# A helical minibinder against an HPt domain

The site on this HPt domain-containing protein from Hyphomicrobiales poses a problem of mixed chemistry. Its helices present aliphatic side chains and small alanine and glycine residues among charged groups and amides. A binder must cover the nonpolar surface while accommodating polar neighbours that are costly to strip of water.

The target sequence is: MGQAVLNAEHPVFSSPAGESQLEARSRPVDLVHLARQTGGNRGLEEEVLQIFLKQAHKLAREMEQGCDCDARKLAAHNLKGAARAVGAFNVANCAGDLEDHPSEAAYVSSLVAEVNITCDYISSLLR

The starting design, a 74-residue minibinder that meets the site with two helices, is: QRDAEEEAQEALLAFLRAYRRILDALDERPGGSSFSFYFLFYATYPLAAILAIFFKLIRAIRERRRRREEEEQQ

Co-folded model of the target and the binder:
Amino acid sequence: MGQAVLNAEHPVFSSPAGESQLEARSRPVDLVHLARQTGGNRGLEEEVLQIFLKQAHKLAREMEQGCDCDARKLAAHNLKGAARAVGAFNVANCAGDLEDHPSEAAYVSSLVAEVNITCDYISSLLR
Amino acid sequence: QRDAEEEAQEALLAFLRAYRRILDALDERPGGSSFSFYFLFYATYPLAAILAIFFKLIRAIRERRRRREEEEQQ
């Protein structure tokens, strides 16, 4: 039975080289990643999350109001970097997509939605 | 006694606290429309760079400490 699951090189998922990480998709912030970065320092973790929450929320509001594409691309690039540093990988992916297509409203909408989800999650952690 | 990893963590924490005080002060200023562009640059740009630099530093210090502890057991 277990051998039948592995008899094909491409079972339910494609090859490991092309496979996404399912657990990273399900959580807005990878707390294991953040703990590794901060060395488990709770005060530092909380301050990092607080600053990221404040800036990501402000950025999302500014992008909804509109800005030129050059400013949007730069802000998306910087948000991607901050998001990767804190472990907000879904925001980082959306920001990377927007950085590559800064004039497309659909990518702005996707980033804003993901930032809102992530900010709500962070707020629940900090209560 | 604090070690180098703890010092780097505290330096980042002190920076982030000072940075947040600046952001809070800017939020209290009237007429914030021109502030929005500086907020995108100054708030987002230095955060990404500082986190990347400090997290790499903290990790390097931790790995060097781990190797010294392994050598001391031998």

All structures and binding outcomes described here are computational predictions, not measurements. Each step alters the template, meaning the best design so far, and is judged against it. Substitutions always refer to the binder.

## The nonpolar surface and its flanks

Step 1 combines p.Phe41Leu and p.Arg62Gln in helix 2. Phe41 rests on target Leu74, and Arg62 donates a hydrogen bond to the backbone of target Arg36. The pair is predicted to improve binding and becomes the template. Leu41 reaches target Ala71, Leu74 and Ala75 and forms a backbone hydrogen bond with Asn78, whereas Gln62 only grazes the target. Leucine may fit this patch better than a rigid ring, although neither substitution is tested alone.

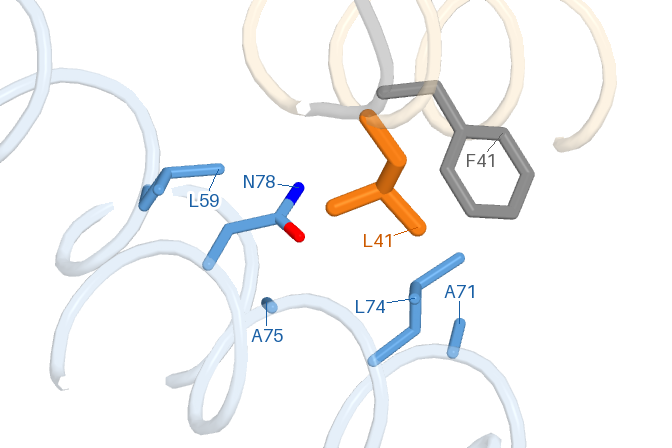
The binder's p.Phe41Leu is shown near target Ala71, Leu74, Ala75 and Asn78, with the old side chain gray, the new one orange and target residues blue. Throughout, dashed lines are the polar contacts of just the one model drawn; the text counts only contacts that most of the models share.

Step 2 introduces p.Leu16Asn and p.Thr44Asn. Leu16 lies against target Glu47, Val48 and Ile51, while Thr44 touches target Gln55 and hydrogen-bonds to Asn78. The predicted effect is strongly unfavorable, and the template stands. No reliable arrangement of the complex emerges. Burying an amide against valine and isoleucine is plausibly costly, but the change at position 44 may contribute.

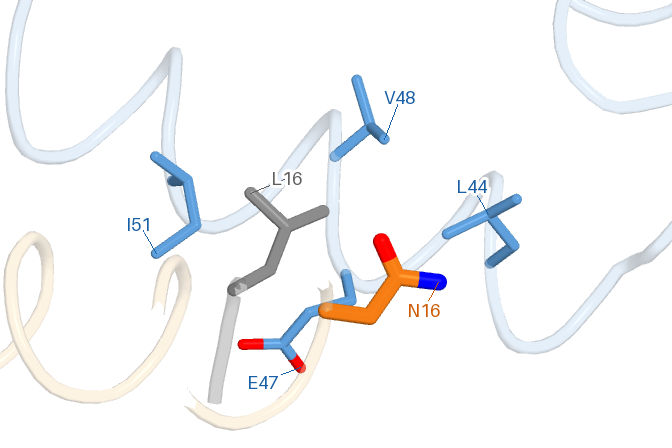
The p.Leu16Asn variant is laid onto the template's pose beside target Glu47, Val48 and Ile51.

Step 3 makes p.Leu23Phe, at a helix 1 residue touching target Lys54. The modelled complex is about equally stable, so leucine stays. The ring also reaches target Lys58, but binder Asp27 loses its salt bridge to Lys54, and these changes may cancel.

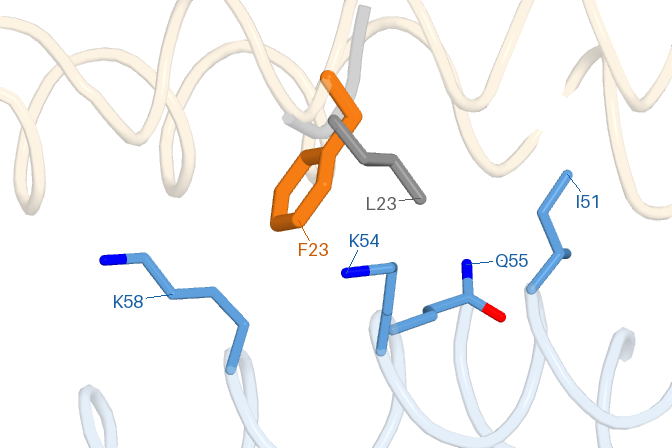
Here p.Leu23Phe appears with target Ile51, Lys54, Gln55 and Lys58.

Step 4 pairs p.Leu16Asn with p.Phe37Ser. Leu16 covers target Val48 and Ile51, and Phe37, in helix 2, leans on target Glu62 and Ala71. Assuming the binder acquires both, the complex is expected to be far less stable, and neither is kept. The binder again has no dependable placement. Suspicion falls on the recurring Asn16, though serine also removes a large nonpolar surface.

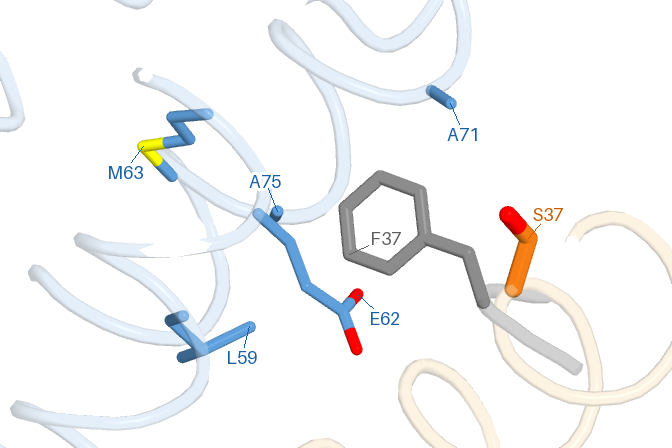
The site of p.Phe37Ser is shown with target Leu59, Glu62 and Ala71.

Step 5 tries p.Leu16Ile and p.Arg20Ala. Beside Leu16 and its nonpolar contacts, Arg20 forms a salt bridge with target Glu47, hydrogen-bonds to Gln50 and touches Ile51. Following these substitutions, predicted binding is reduced, and the template is unchanged. Both new residues retain only target Ile51, and binder Gln9 loses contacts farther along the helix. Isoleucine's different branching, the loss of arginine's polar bonds, or both could be responsible.

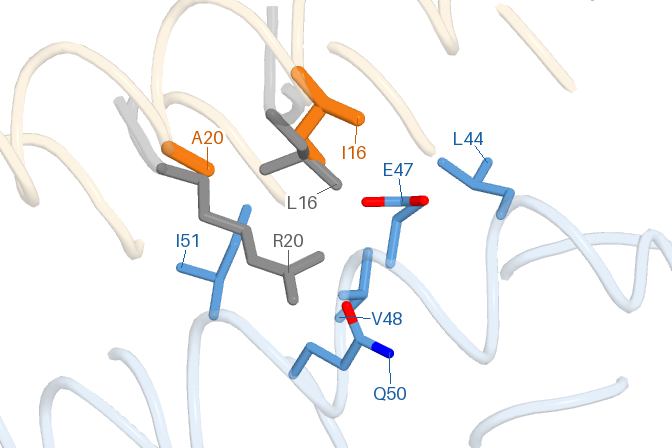
The substitutions p.Leu16Ile and p.Arg20Ala are drawn with target Glu47, Val48, Gln50 and Ile51.

## The polar margins

Step 6 brings p.Asp24Gln and p.Arg59Asn. Asp24 pairs with target Lys54, and Arg59, late in helix 2, hydrogen-bonds to target Gln37. In the prediction this mutant looks like a setback, and it is dropped. Both amides merely brush the target. Glutamine lacks the charge for a salt bridge, and asparagine probably lacks arginine's reach.

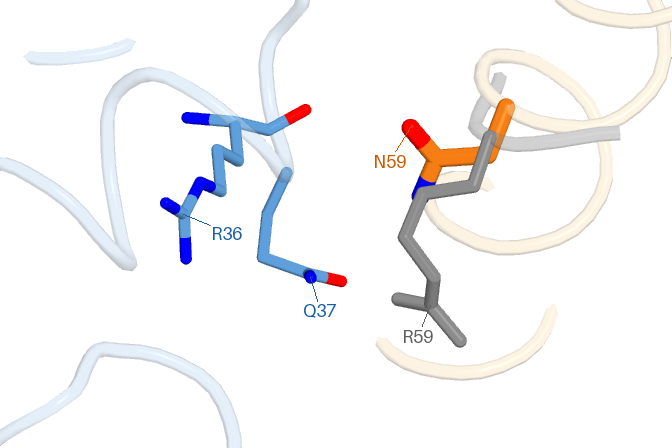
This view places p.Arg59Asn beside target Arg36 and Gln37.

Step 7 concerns p.Arg17Tyr and p.Ile58Ser. Arg17 lies along target Glu47, while Ile58 scarcely meets target Gln37, Thr38 and Gly39. The pair is predicted to worsen binding greatly and is discarded. No credible pose is found, a larger effect than these modest contacts explain.

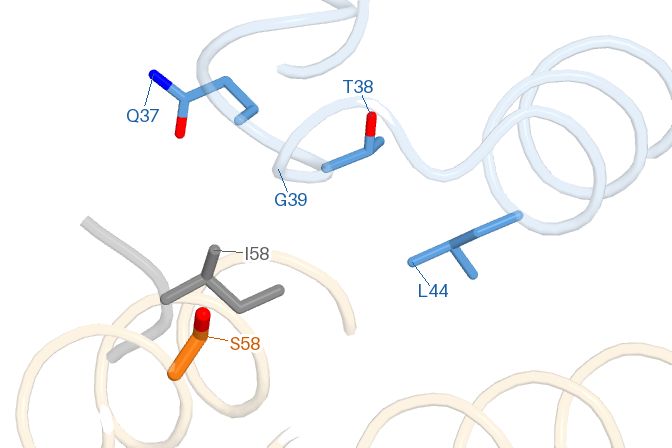
The site of p.Ile58Ser is drawn with target Gln37, Thr38 and Gly39.

Step 8 joins p.Leu13Arg and p.Leu40Thr. Leu13, in helix 1, contacts target Leu44 and Glu47; Leu40, in helix 2, contacts target Lys58 and Leu59. The computed effect is roughly neutral, and the template remains. Arg13 adds target Gly43, while the shorter Thr40 gives up Leu59, so a gain may be masking a loss.

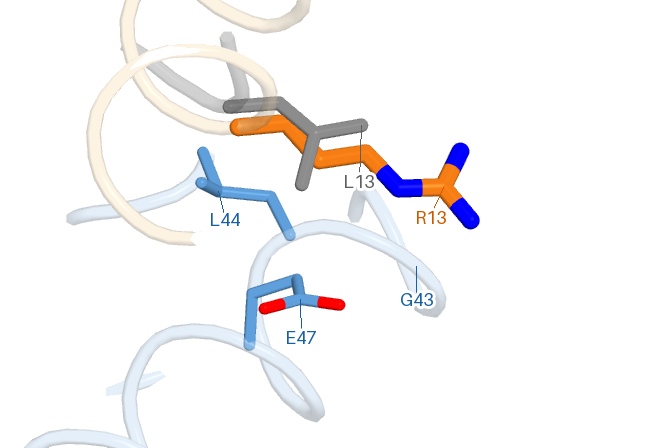
Here p.Leu13Arg is shown with target Gly43, Leu44 and Glu47.

Step 9 makes p.Arg59Glu alone, replacing the hydrogen-bond partner of target Gln37. The modelled complex is less stable, so arginine stays. Glu59 holds no persistent contact with the target. Together with step 6, this suggests a need for a long hydrogen-bond donor, and perhaps for its positive charge.

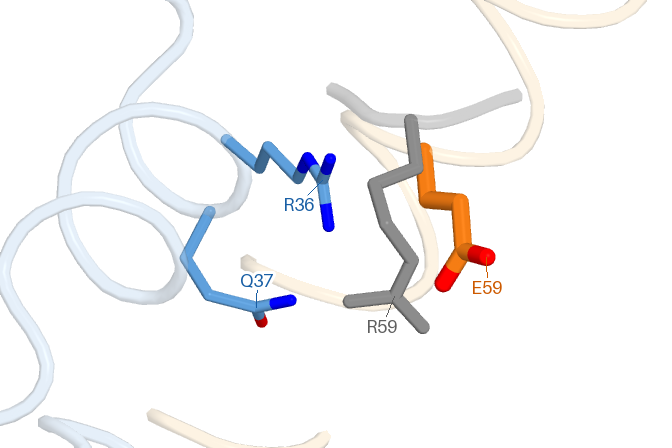
The substitution p.Arg59Glu appears near target Arg36 and Gln37.

Step 10 introduces p.Leu26Phe at a helix 1 position with no lasting target contact. With this change, the complex is expected to be about as stable as before, and it is not adopted. Phenylalanine also fails to engage the target, so its extra surface presumably goes unused.

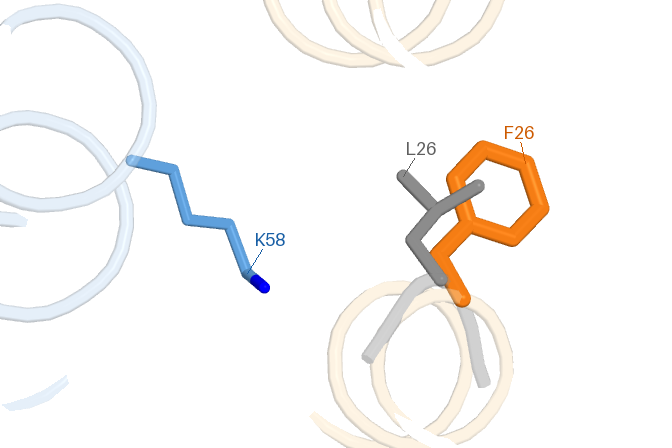
This close-up shows p.Leu26Phe and target Lys58.

Step 11 applies p.Leu13Arg by itself, where leucine touches target Leu44 and Glu47. Predicted binding is enhanced, and this variant becomes the template. Arg13 keeps both contacts, adds target Gly43 and forms a salt bridge with Glu47. Binder Arg17 also pairs with that glutamate, while Arg20 loses its bridge. Arginine probably suits this boundary because its aliphatic stem covers nonpolar surface while its tip meets an acid. The comparison implies that Thr40 offsets the benefit in step 8.

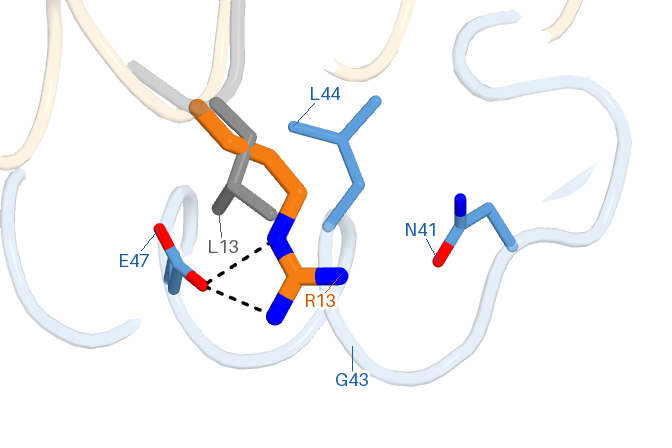
The substitution p.Leu13Arg is drawn with target Asn41, Gly43, Leu44 and Glu47.

## The contact faces of the two helices

Step 12 combines p.Leu40Gln and p.Tyr45Lys. Leu40 lies on target Lys58 and Leu59, and Tyr45 on target Asn78. The modelled mutant looks like a step backward and is set aside. Gln40 retains only Lys58, and Lys45 hardly reaches Asn78. Lost packing at either position could account for this, as could a new positive charge on a surface already bearing lysines.

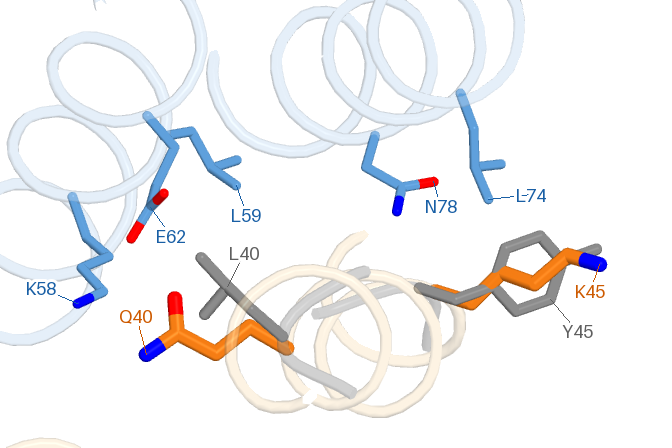
The substitutions p.Leu40Gln and p.Tyr45Lys appear with target Lys58, Leu59, Leu74 and Asn78.

Step 13 tests p.Leu26Trp and p.Phe55Asp. Leu26 at most skims target Lys58, whereas Phe55 sits against target Gln37, Thr38, Val48 and Ala85. The pair is predicted to weaken binding severely and is not retained. The complex has no well-defined pose. A carboxylate in the largely nonpolar seat of Phe55 is the likelier cause, since position 26 tolerates phenylalanine, though tryptophan is not tested separately.

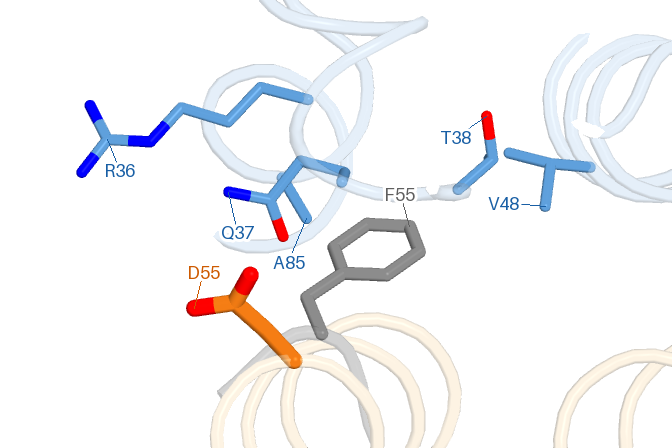
The site of p.Phe55Asp is shown among target Gln37, Thr38, Val48 and Ala85.

Step 14 makes p.Tyr19Glu in helix 1, where tyrosine touches target Ile51 and hydrogen-bonds to Gln55. The predicted effect is negligible, and tyrosine stays. Glu19 keeps the Ile51 contact without the hydrogen bond, and binder Leu23 now also meets Ile51. That bond therefore seems dispensable in this setting.

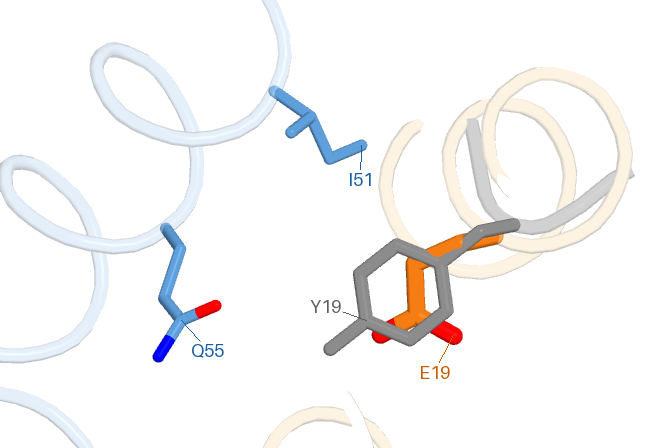
Here p.Tyr19Glu is drawn with target Ile51 and Gln55.

Step 15 introduces p.Glu5Tyr near the start of helix 1, where glutamate only grazes target Gly39. The computed complex is less stable, and the template holds. Tyr5 gains a hydrogen bond to the backbone of Gly39, so the contacts do not explain the decline.

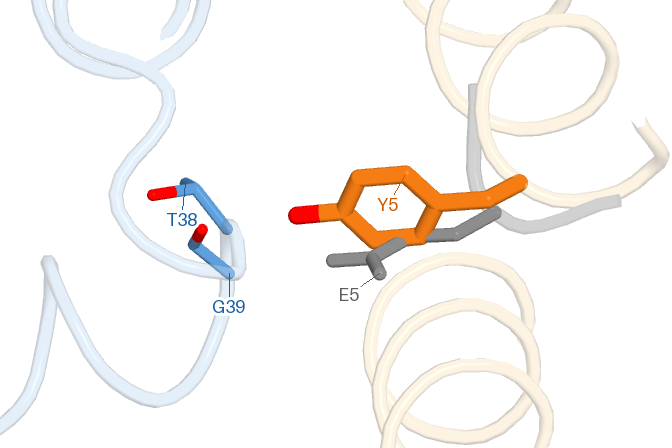
The substitution p.Glu5Tyr appears beside target Thr38 and Gly39.

Step 16 pairs p.Arg13Ile with p.Leu23Ala. Arg13 spans target Gly43, Leu44 and Glu47, forming a salt bridge with the glutamate, and Leu23 touches target Lys54 and Lys58. With both changes, the complex is expected to be less stable, and neither is kept. Ile13 preserves the packing without the bridge, and Ala23 loses Lys58. The result agrees with a preference for arginine at position 13, although truncating Leu23 may also matter.

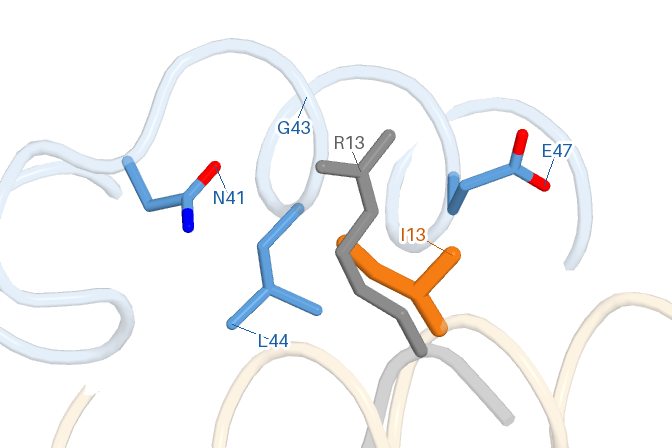
This view shows p.Arg13Ile with target Gly43, Leu44 and Glu47.

Step 17 brings together p.Leu40Thr and p.Leu47Phe in helix 2. Leu40 contacts target Lys58 and Leu59, and Leu47 contacts target Ile51. Following these substitutions, predicted binding is enhanced, and both enter the template. Phe47 extends across target Ile51, Gln55 and Ala82, while Thr40 touches Gln55, Lys58 and Leu59. The ring plausibly fills space that leucine leaves open. Thr40 shows no benefit in step 8, which points toward Phe47, but the two may act together.

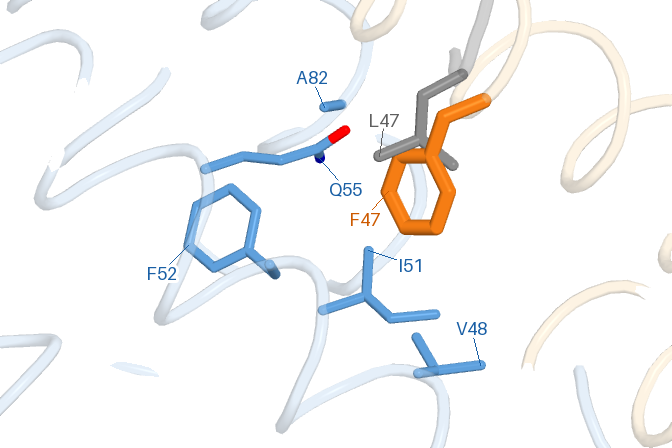
The substitution p.Leu47Phe is drawn among target Ile51, Phe52, Gln55 and Ala82.

Step 18 tries p.Glu5Val and p.Ala48Glu. Glu5 skims target Gly39, and Ala48, in helix 2, lies against target Gly81 and Ala82. The mutant looks like a large step backward in the prediction and is rejected. Val5 makes no lasting contact, and Glu48 still faces the same small residues. Forcing a carboxylate into this close approach between helices is probably costly, though position 5 is also sensitive in step 15.

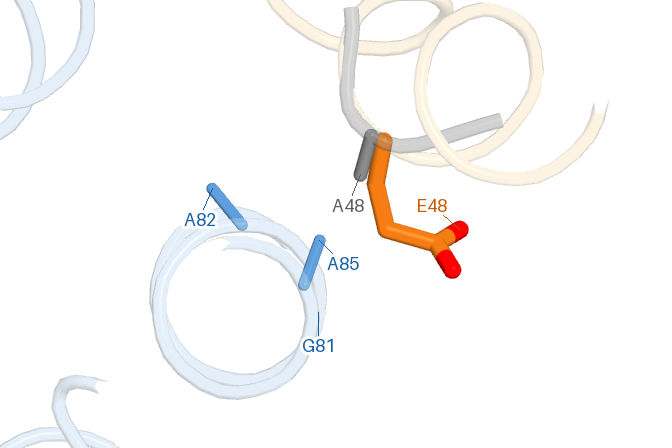
Here p.Ala48Glu is shown against target Gly81, Ala82 and Ala85.

## What the target asks of a binder

The best design overall is the template from step 17, which carries p.Leu13Arg, p.Leu40Thr, p.Phe41Leu, p.Leu47Phe and p.Arg62Gln. It has a confidently modelled interface and is predicted to bind far better than the starting design.

Its sequence is: QRDAEEEAQEALRAFLRAYRRILDALDERPGGSSFSFYFTLYATYPFAAILAIFFKLIRAIQERRRRREEEEQQ

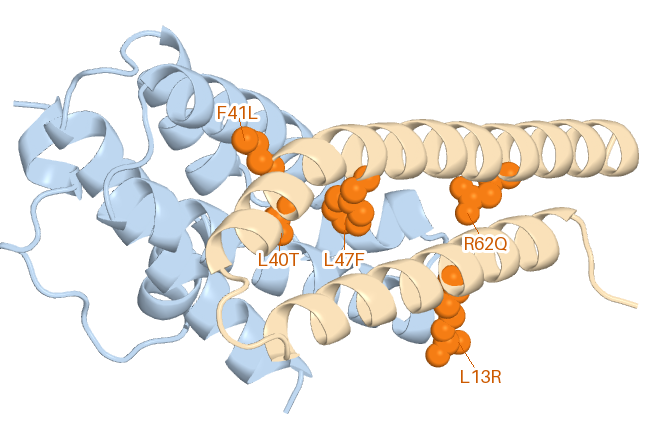
The whole final complex is shown with the target pale blue, the binder pale orange and the side chains that differ from the start as orange spheres.

The predictions favor a nonpolar centre with closely matched shapes. Binder Leu16 covers target Val48 and Ile51, Phe47 spans Ile51 to Ala82, and Leu41 lies on Ala71, Leu74 and Ala75. Binder Phe37 and Phe55 supply aromatic bulk at either end, while the small Ala48 suits target Gly81 and Ala82. Most of these preferences are inferred from paired substitutions.

At the margins, the predictions favor arginine at binder position 13, near target Glu47, and at position 59, facing target Gln37; single substitutions support both. In the final model Arg20, not Arg13, bridges to Glu47, so a cluster of arginines may matter more than one fixed pairing. Binder Asp24 and Asp27 complement target Lys54 and Lys58.

The models argue against polar or charged replacements at binder positions 16, 37, 48 and 55, against glutamate at 59, and against tyrosine at 5 despite its added hydrogen bond. Phenylalanine at 23 or 26 brings no predicted gain: extra bulk appears useful only where the target leaves a space for it to fill.